# Nanobody substitutions against the DUF732 domain-containing protein from Auritidibacter

Target sequence: MNTTTRTLTAISVATLALTGCTQTQEEPTTPQTSPDTTLQDNAYIQQLGDHYVTGNREELLHIGYEHVCYLLEEQHTINGRVIEGTISSTADNNDIQPYTAGRIVEASTDYLCPEVQNNFEPDVYQTGPYKNKTFY

Starting nanobody (both chains numbered sequentially): QVQLQESGGGLVQAGGSLRLSCAASGTTVSSYSTGWYRQAPGKQREWVAGITTLGTTLYADFVKGRFTISRDNAKNTVFLQMNSLKPEDTAVYYCNRRDDYRSRHTGPWGKGTQVTVSS

In silico complex, binder last:
Amino acid sequence: MNTTTRTLTAISVATLALTGCTQTQEEPTTPQTSPDTTLQDNAYIQQLGDHYVTGNREELLHIGYEHVCYLLEEQHTINGRVIEGTISSTADNNDIQPYTAGRIVEASTDYLCPEVQNNFEPDVYQTGPYKNKTFY
Amino acid sequence: QVQLQESGGGLVQAGGSLRLSCAASGTTVSSYSTGWYRQAPGKQREWVAGITTLGTTLYADFVKGRFTISRDNAKNTVFLQMNSLKPEDTAVYYCNRRDDYRSRHTGPWGKGTQVTVSS
Repeated sequence: MNTTTRTLTAISVATLALTGCTQTQEEPTTPQTSPDTTLQDNAYIQQLGDHYVTGNREELLHIGYEHVCYLLEEQHTINGRVIEGTISSTADNNDIQPYTAGRIVEASTDYLCPEVQNNFEPDVYQTGPYKNKTFY
Repeated sequence: QVQLQESGGGLVQAGGSLRLSCAASGTTVSSYSTGWYRQAPGKQREWVAGITTLGTTLYADFVKGRFTISRDNAKNTVFLQMNSLKPEDTAVYYCNRRDDYRSRHTGPWGKGTQVTVSS
């Protein structure tokens, strides 16, 4: 089975739903609504459940978006050390087990911010959460 | 109307310290993520540090250990404490609102605050 997450599937569903324009969204007199992320959020939560990660839906989404995606989007290059550092910081800052943090990091890059995979170096697939994604 | 005002820059010798402030008005600073960015002449603006709505702090590798981001809700202000400054830290520093990933709001950039580190 090809475990490499194809950006085509994730990009076509999540990343094209809404591309907010940064020039117009600071306007205080018209509320800016968030894009509809229902499908990607549900997939993220389902993948975490498939790996026995349980918890409050809103907290898990906050960790995924506000910690994992925020950090990885700011990286120019994402190698195995960046991934391991992200797992460690996610675990430490949210007081969760490293295994659970690894599942959250993987699910975040699969469903919440799949575009960060465009910056993945090959050694990412030697890190624990991504090892099985490279079997062909 | 939401506004962020950077202050606290200046001229400092290498090894010195500065504390930058990002004062917010028209919103509560804890309602969104705040990022610090910098831009040196002729270079692209680069992310330095961030603080999320939950209070999680995040740092770029080149400044980790030297800079500390914090938020004071009573003052409605985000700070960047910069220690052990190096000449390569010389840049204009900006703060900007960073909404959650879903909305991707990055507001207009302010004038920033100049940090100059002499050797």

Nothing here rests on measured binding; every structure and effect is a prediction.

## Variant 1

Problem: State how p.Ser33Ile, in the nanobody's CDR1, alters the predicted interaction with the target.

Solution: It is greatly enhanced, and this variant becomes the baseline. The starting design has no reliable pose, whereas Ile33 rests against target Glu66 and Tyr70. These lie one helical turn apart, and a branched hydrocarbon probably covers them better than a small hydroxyl can.

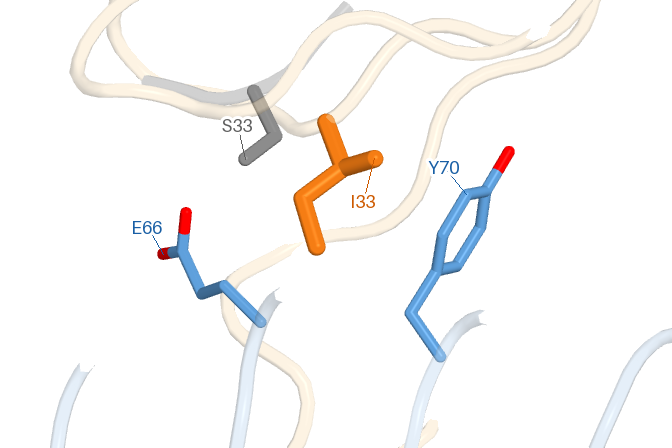
Binder p.Ser33Ile beside target Glu66 and Tyr70, with the old side chain gray, the new one orange and target residues blue. Throughout, dashed lines are the polar contacts of just the one model drawn; the text follows the consensus of the predictions, so the two can differ.

## Variant 2

Problem: Report the expected binding of p.Gly35Ala (CDR1) with p.Tyr101Glu (CDR3), relative to the baseline.

Solution: Binding is likely much impaired. Gly35 grazes target Tyr70 and Tyr101 lies against target Tyr65, but the variant has no dependable pose. Alanine may crowd the interface, or glutamate may be a poor replacement for a ring on this acidic surface.

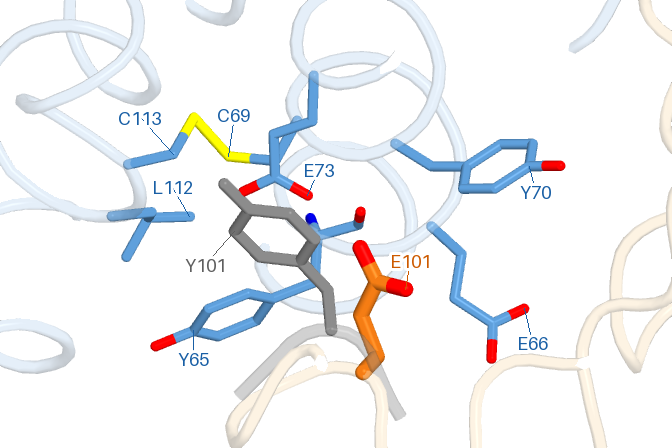
Binder p.Tyr101Glu with target residues including Tyr65, Glu66 and Tyr70.

## Variant 3

Problem: Would p.Thr56Arg (CDR2) with p.Arg102Gly (CDR3) disrupt binding?

Solution: Yes, predicted binding is weaker. The pose moves, and position 56 trades packing on target Asn93 for a salt bridge to Glu59 and a hydrogen bond to Asn94. Arg102 pairs with target Asp41, hydrogen-bonds to Thr37 and packs against Thr37 and Tyr65, whereas glycine only brushes Pro35 and Thr37. That loss plausibly outweighs the gains.

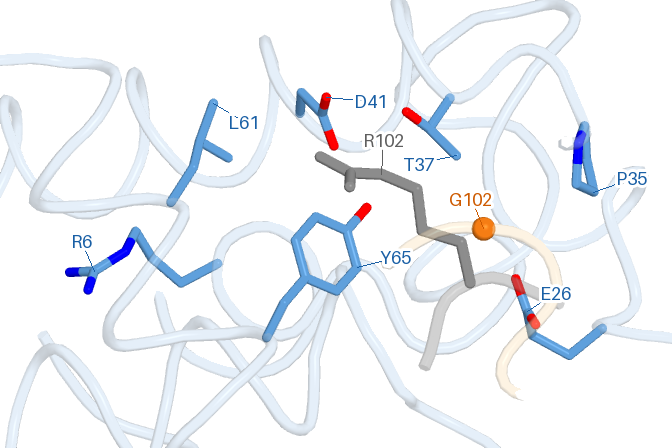
Binder p.Arg102Gly with target residues including Thr37, Asp41 and Tyr65.

## Variant 4

Problem: How does p.Thr27Arg (CDR1) alter the modelled interaction?

Solution: Its predicted strength is essentially unaltered, so the baseline stays. Although the pose shifts, neither threonine nor arginine keeps a stable contact with the target. The added charge apparently finds no partner.

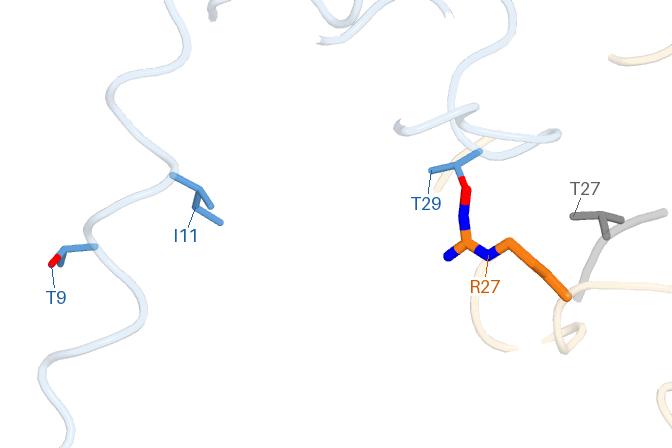
Binder p.Thr27Arg with target Thr9, Ile11 and Thr29.

## Variant 5

Problem: Report the expected binding of p.Leu54Arg with p.Thr57Lys, both in CDR2.

Solution: Binding is likely improved, and both substitutions join the baseline. In a shifted pose, Arg54 keeps leucine's packing on target His62, adds a hydrogen bond to it and forms a salt bridge with Glu59. Lys57 scarcely reaches target Asn93, which the Thr57 backbone hydrogen-bonds. The contacts suggest that position 54 supplies the gain, but neither substitution is tested alone.

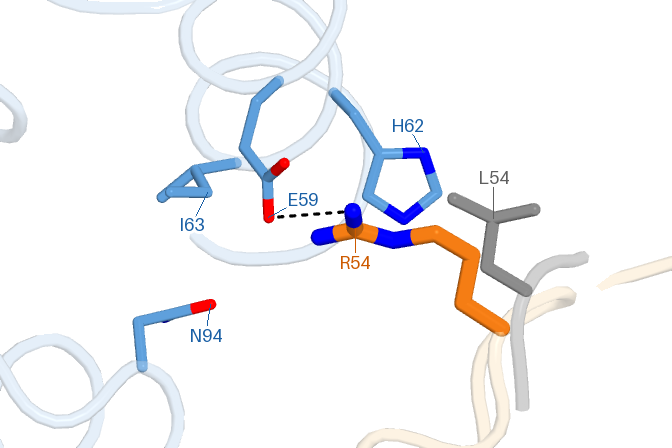
Binder p.Leu54Arg with target residues including Glu59 and His62.

## Variant 6

Problem: Would p.Ile33His (CDR1) with p.Asp100Glu (CDR3) disrupt binding?

Solution: Yes, computed binding declines. His33 still packs on target Glu66 and Tyr70 and adds a hydrogen bond to Glu66. The longer Glu100 loses aspartate's hydrogen bond to target Ser34 and only skims Glu66.

As the pose moves, binder Gln44 gains a hydrogen bond to target His76, and binder Thr52 meets target Tyr70. However, binder Trp47 loses its hold on that ring, and the binder Thr53 backbone lets go of target Glu66. The new contacts seem insufficient compensation.

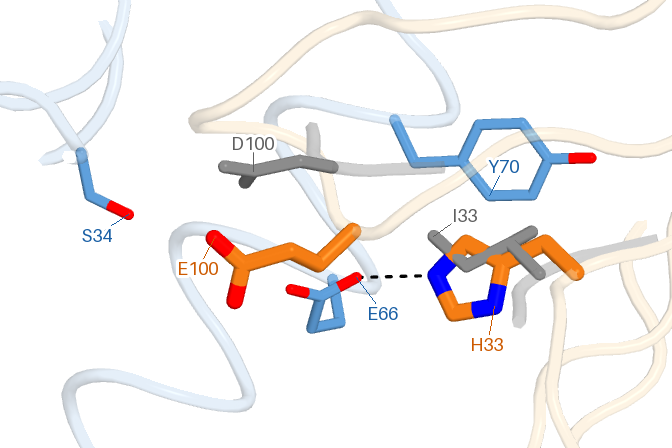
Binder p.Ile33His and p.Asp100Glu with target Ser34, Glu66 and Tyr70.

## Variant 7

Problem: State the effect of p.Gly50Asp (CDR2) on the predicted interaction.

Solution: It is severely diminished. Gly50 lightly touches target Tyr70, and with aspartate no convincing pose emerges. There is probably little room for a side chain beside the ring, and burying a charge would add to the cost.

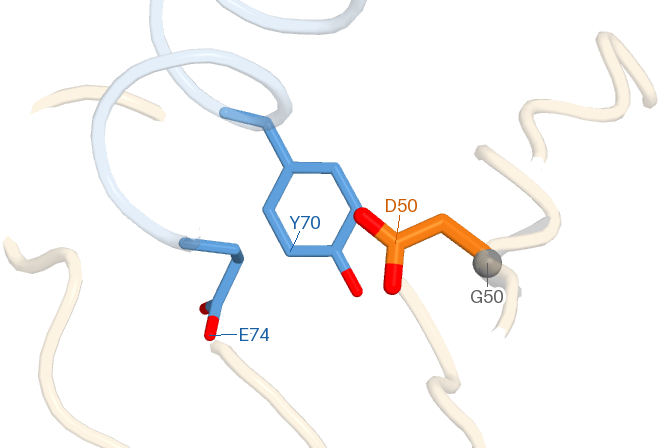
Binder p.Gly50Asp laid onto the baseline pose, with target Tyr70 and Glu74.

## Variant 8

Problem: What binding is expected from p.Ile33Trp (CDR1) with p.Arg98Phe (CDR3)?

Solution: It is likely far below the baseline, with no reliable pose. Arg98 lies against target Tyr70 and forms salt bridges with Glu73 and Glu74, which phenylalanine cannot do. Tryptophan may also be too bulky for isoleucine's place against target Glu66 and Tyr70. Either could explain the result.

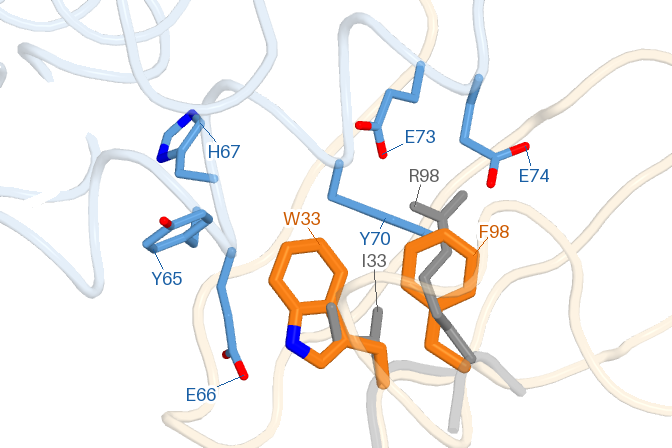
Binder p.Ile33Trp and p.Arg98Phe laid onto the baseline pose, with target residues including Glu66, Tyr70, Glu73 and Glu74.

## Variant 9

Problem: Would p.Ile33Tyr (CDR1) with p.Tyr101Phe (CDR3) disrupt binding?

Solution: Yes, the predicted disruption is large. Tyr33 keeps target Tyr70 but leaves Glu66 for Glu74, where it packs and hydrogen-bonds. Phe101 keeps target Tyr65 but exchanges Glu66 for Tyr70. In the altered pose, binder Thr53 loses both hydrogen bonds to target Glu66, and binder Trp47 loses its bond to target Tyr70. Disengaging from Glu66 looks costly, whichever substitution causes it.

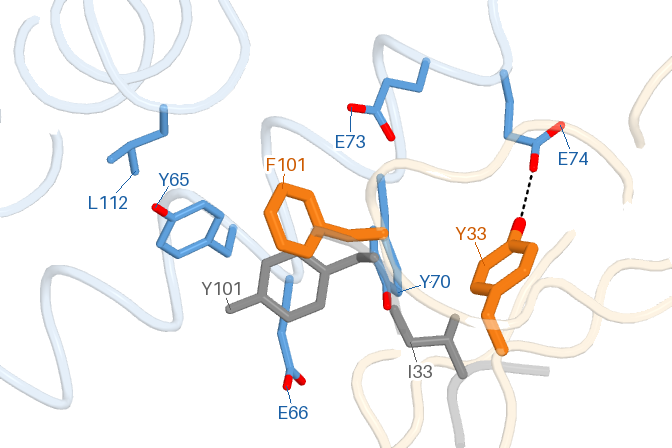
Binder p.Tyr101Phe and p.Ile33Tyr with target residues including Tyr65, Glu66, Tyr70 and Glu74.

## Variant 10

Problem: State how p.Arg98His with p.Asp100Ser, both in CDR3, alters the modelled interaction.

Solution: It is greatly diminished. His98 retains packing on target Tyr70 but, being shorter and mostly neutral, loses the salt bridges to Glu73 and Glu74. Ser100 gives up the hydrogen bond to target Ser34 and finds no lasting replacement. Elsewhere, binder Asp61 loses its salt bridge to target Arg81, and binder Arg102 stops packing on target Thr37. Packing alone seems inadequate at position 98, though both substitutions may contribute.

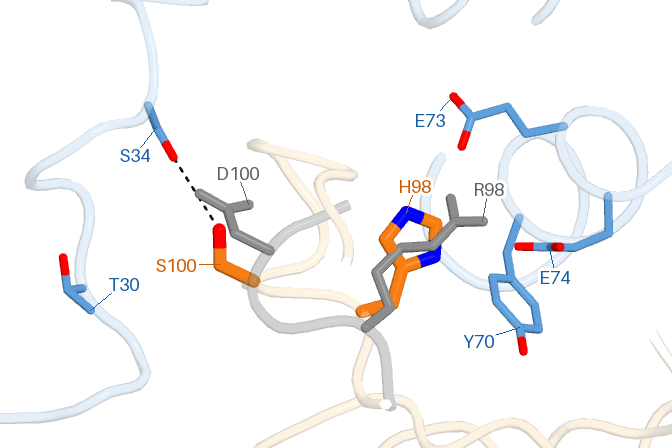
Binder p.Arg98His and p.Asp100Ser with target residues including Ser34, Tyr70, Glu73 and Glu74.

## Variant 11

Problem: Report the expected binding of p.Arg54Ile (CDR2) with p.Arg104Trp (CDR3).

Solution: Binding is likely impaired. Ile54 packs on target His62 but cannot hydrogen-bond to it or pair with Glu59. Trp104 lies against target Cys69 and Glu73, without arginine's salt bridges to Glu73 and Glu115. Both sites exchange polar bonds for packing alone, apparently a poor trade here.

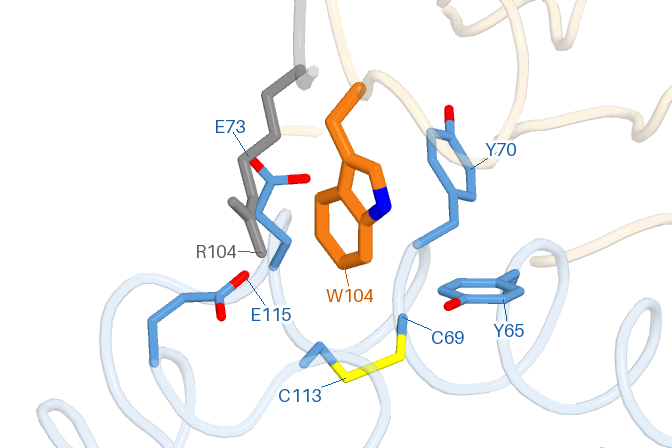
Binder p.Arg104Trp with target residues including Cys69, Glu73 and Glu115.

## Variant 12

Problem: Would p.Ile33Tyr (CDR1) with p.Thr53Tyr (CDR2) disrupt binding?

Solution: Yes, predicted binding falls sharply, and no credible pose remains. Ile33 packs on target Glu66 and Tyr70, while Thr53 nestles against Glu66 and hydrogen-bonds to it through backbone and side chain. Two large rings may overcrowd this spot. Tyr33 also appears in variant 9, so position 53 need not be responsible.

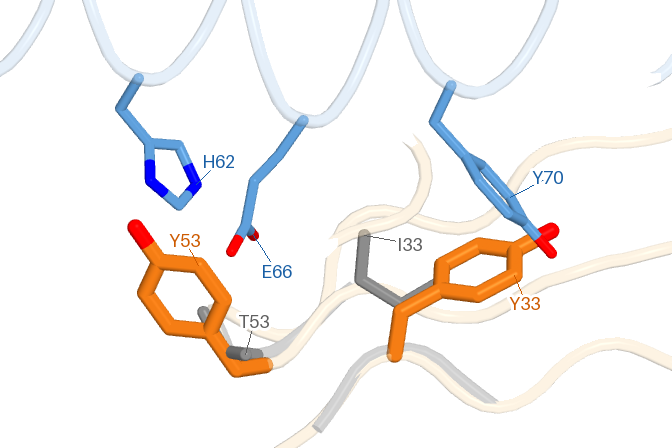
Binder p.Thr53Tyr and p.Ile33Tyr laid onto the baseline pose, with target His62, Glu66 and Tyr70.

## Variant 13

Problem: How does p.Leu58Ala (CDR2) alter the predicted interaction?

Solution: It is strongly diminished. Leu58 reaches target His67 and Tyr70, whereas alanine contacts only Leu71. Binder Trp47 also stops packing on target Tyr70. This single substitution suggests that leucine both covers the helix and supports the neighboring framework contact.

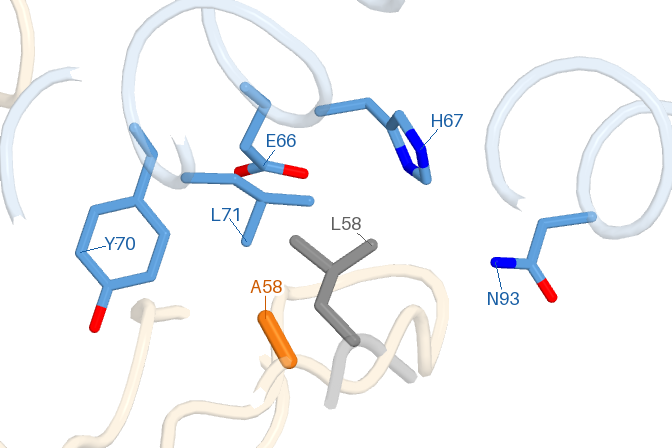
Binder p.Leu58Ala with target residues including His67, Tyr70 and Leu71.

## Variant 14

Problem: Report the expected binding of p.Arg54Asp with p.Thr56Ile, both in CDR2.

Solution: Binding is likely improved, and both substitutions enter the baseline. Asp54 gives up the salt bridge to target Glu59 and sits near the like-charged Glu66, yet it still packs on His62 and hydrogen-bonds to both His62 and His67. Ile56 keeps threonine's packing on target Asn93 and adds His67.

Engaging His67 may outweigh the charge penalty, although the credit cannot be divided. Arginine and aspartate both appear in improved variants, so hydrogen bonding at position 54 may matter more than the sign of the charge.

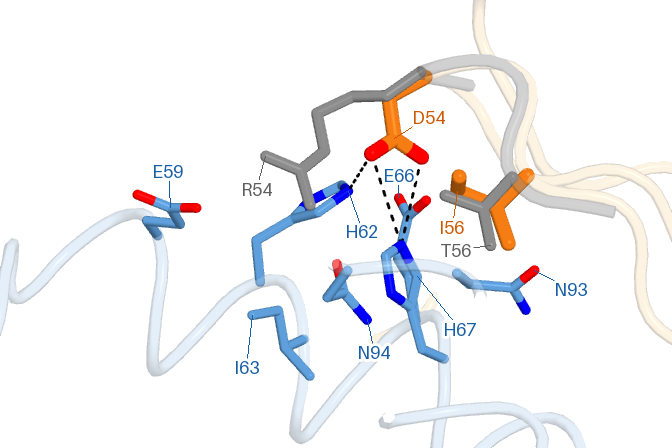
Binder p.Arg54Asp and p.Thr56Ile with target residues including Glu59, His62, Glu66, His67 and Asn93.

## Variant 15

Problem: Would p.Gly50Thr with p.Asp54Tyr, both in CDR2, disrupt binding?

Solution: Yes, computed binding is far weaker, and the pose becomes uncertain. Threonine adds bulk where Gly50 just meets target Tyr70, while tyrosine removes the carboxylate that bonds to target His62 and His67. Crowding at position 50 would agree with variant 7, but position 54 could also contribute.

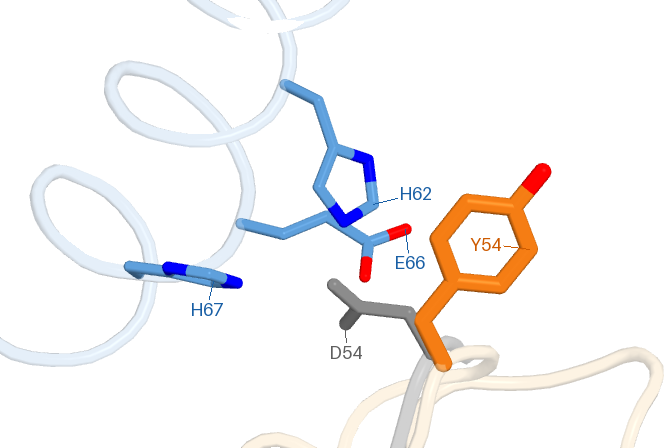
Binder p.Asp54Tyr laid onto the baseline pose, with target His62, Glu66 and His67.

## Variant 16

Problem: State the effect of p.Thr52Phe (CDR2) on the predicted interaction.

Solution: It is greatly diminished. Thr52 sits against target Glu66, and phenylalanine leaves no trustworthy pose. The ring is probably too large for a place where CDR2 approaches the helix closely.

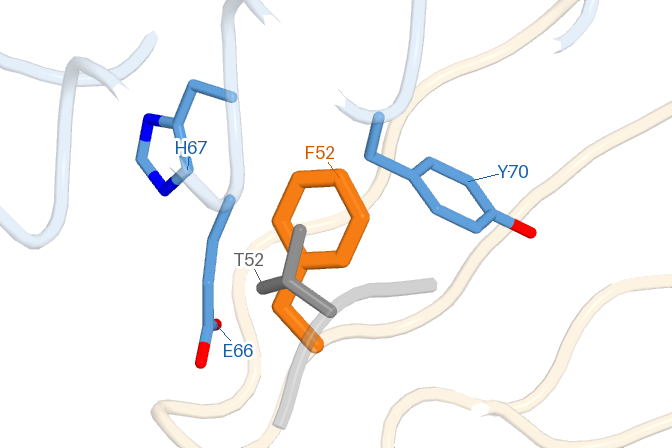
Binder p.Thr52Phe with target Glu66, His67 and Tyr70.

## What the target wants

Variant 14 is the best design overall, carrying p.Ser33Ile, p.Leu54Asp, p.Thr56Ile and p.Thr57Lys. It has a confidently modelled interface and far better predicted binding than the start.

Final sequence: QVQLQESGGGLVQAGGSLRLSCAASGTTVSSYITGWYRQAPGKQREWVAGITTDGIKLYADFVKGRFTISRDNAKNTVFLQMNSLKPEDTAVYYCNRRDDYRSRHTGPWGKGTQVTVSS

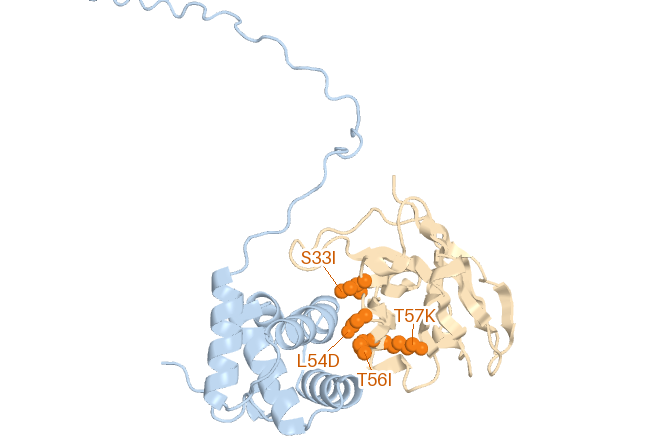
The final complex, with the target pale blue, the binder pale orange and side chains that differ from the start as orange spheres.

The predictions favor a close fit along the target helix from His62 to Glu74, centered on Glu66 and Tyr70. Medium-sized aliphatic side chains suit binder positions 33 and 58, the clearest single-substitution findings, and isoleucine also fits at 56. Compact Thr52 and Thr53 meet target Glu66, while binder position 54 appears to suit a hydrogen-bonding partner for the target histidines. Framework Trp47 and Tyr37, neither substituted here, hydrogen-bond to target Tyr70 and Glu74 respectively.

In CDR3, the predictions favor keeping arginine at 98, 102 and 104, facing target Glu73, Glu74 and Asp41, along with Tyr101 against target Tyr65 and Asp100 beside target Ser34. This evidence comes from paired substitutions and is less certain.

The modelled results argue against adding a side chain at binder position 50, placing rings at 33, 52 or 53, shortening Leu58, or trading the CDR3 salt bridges for packing alone.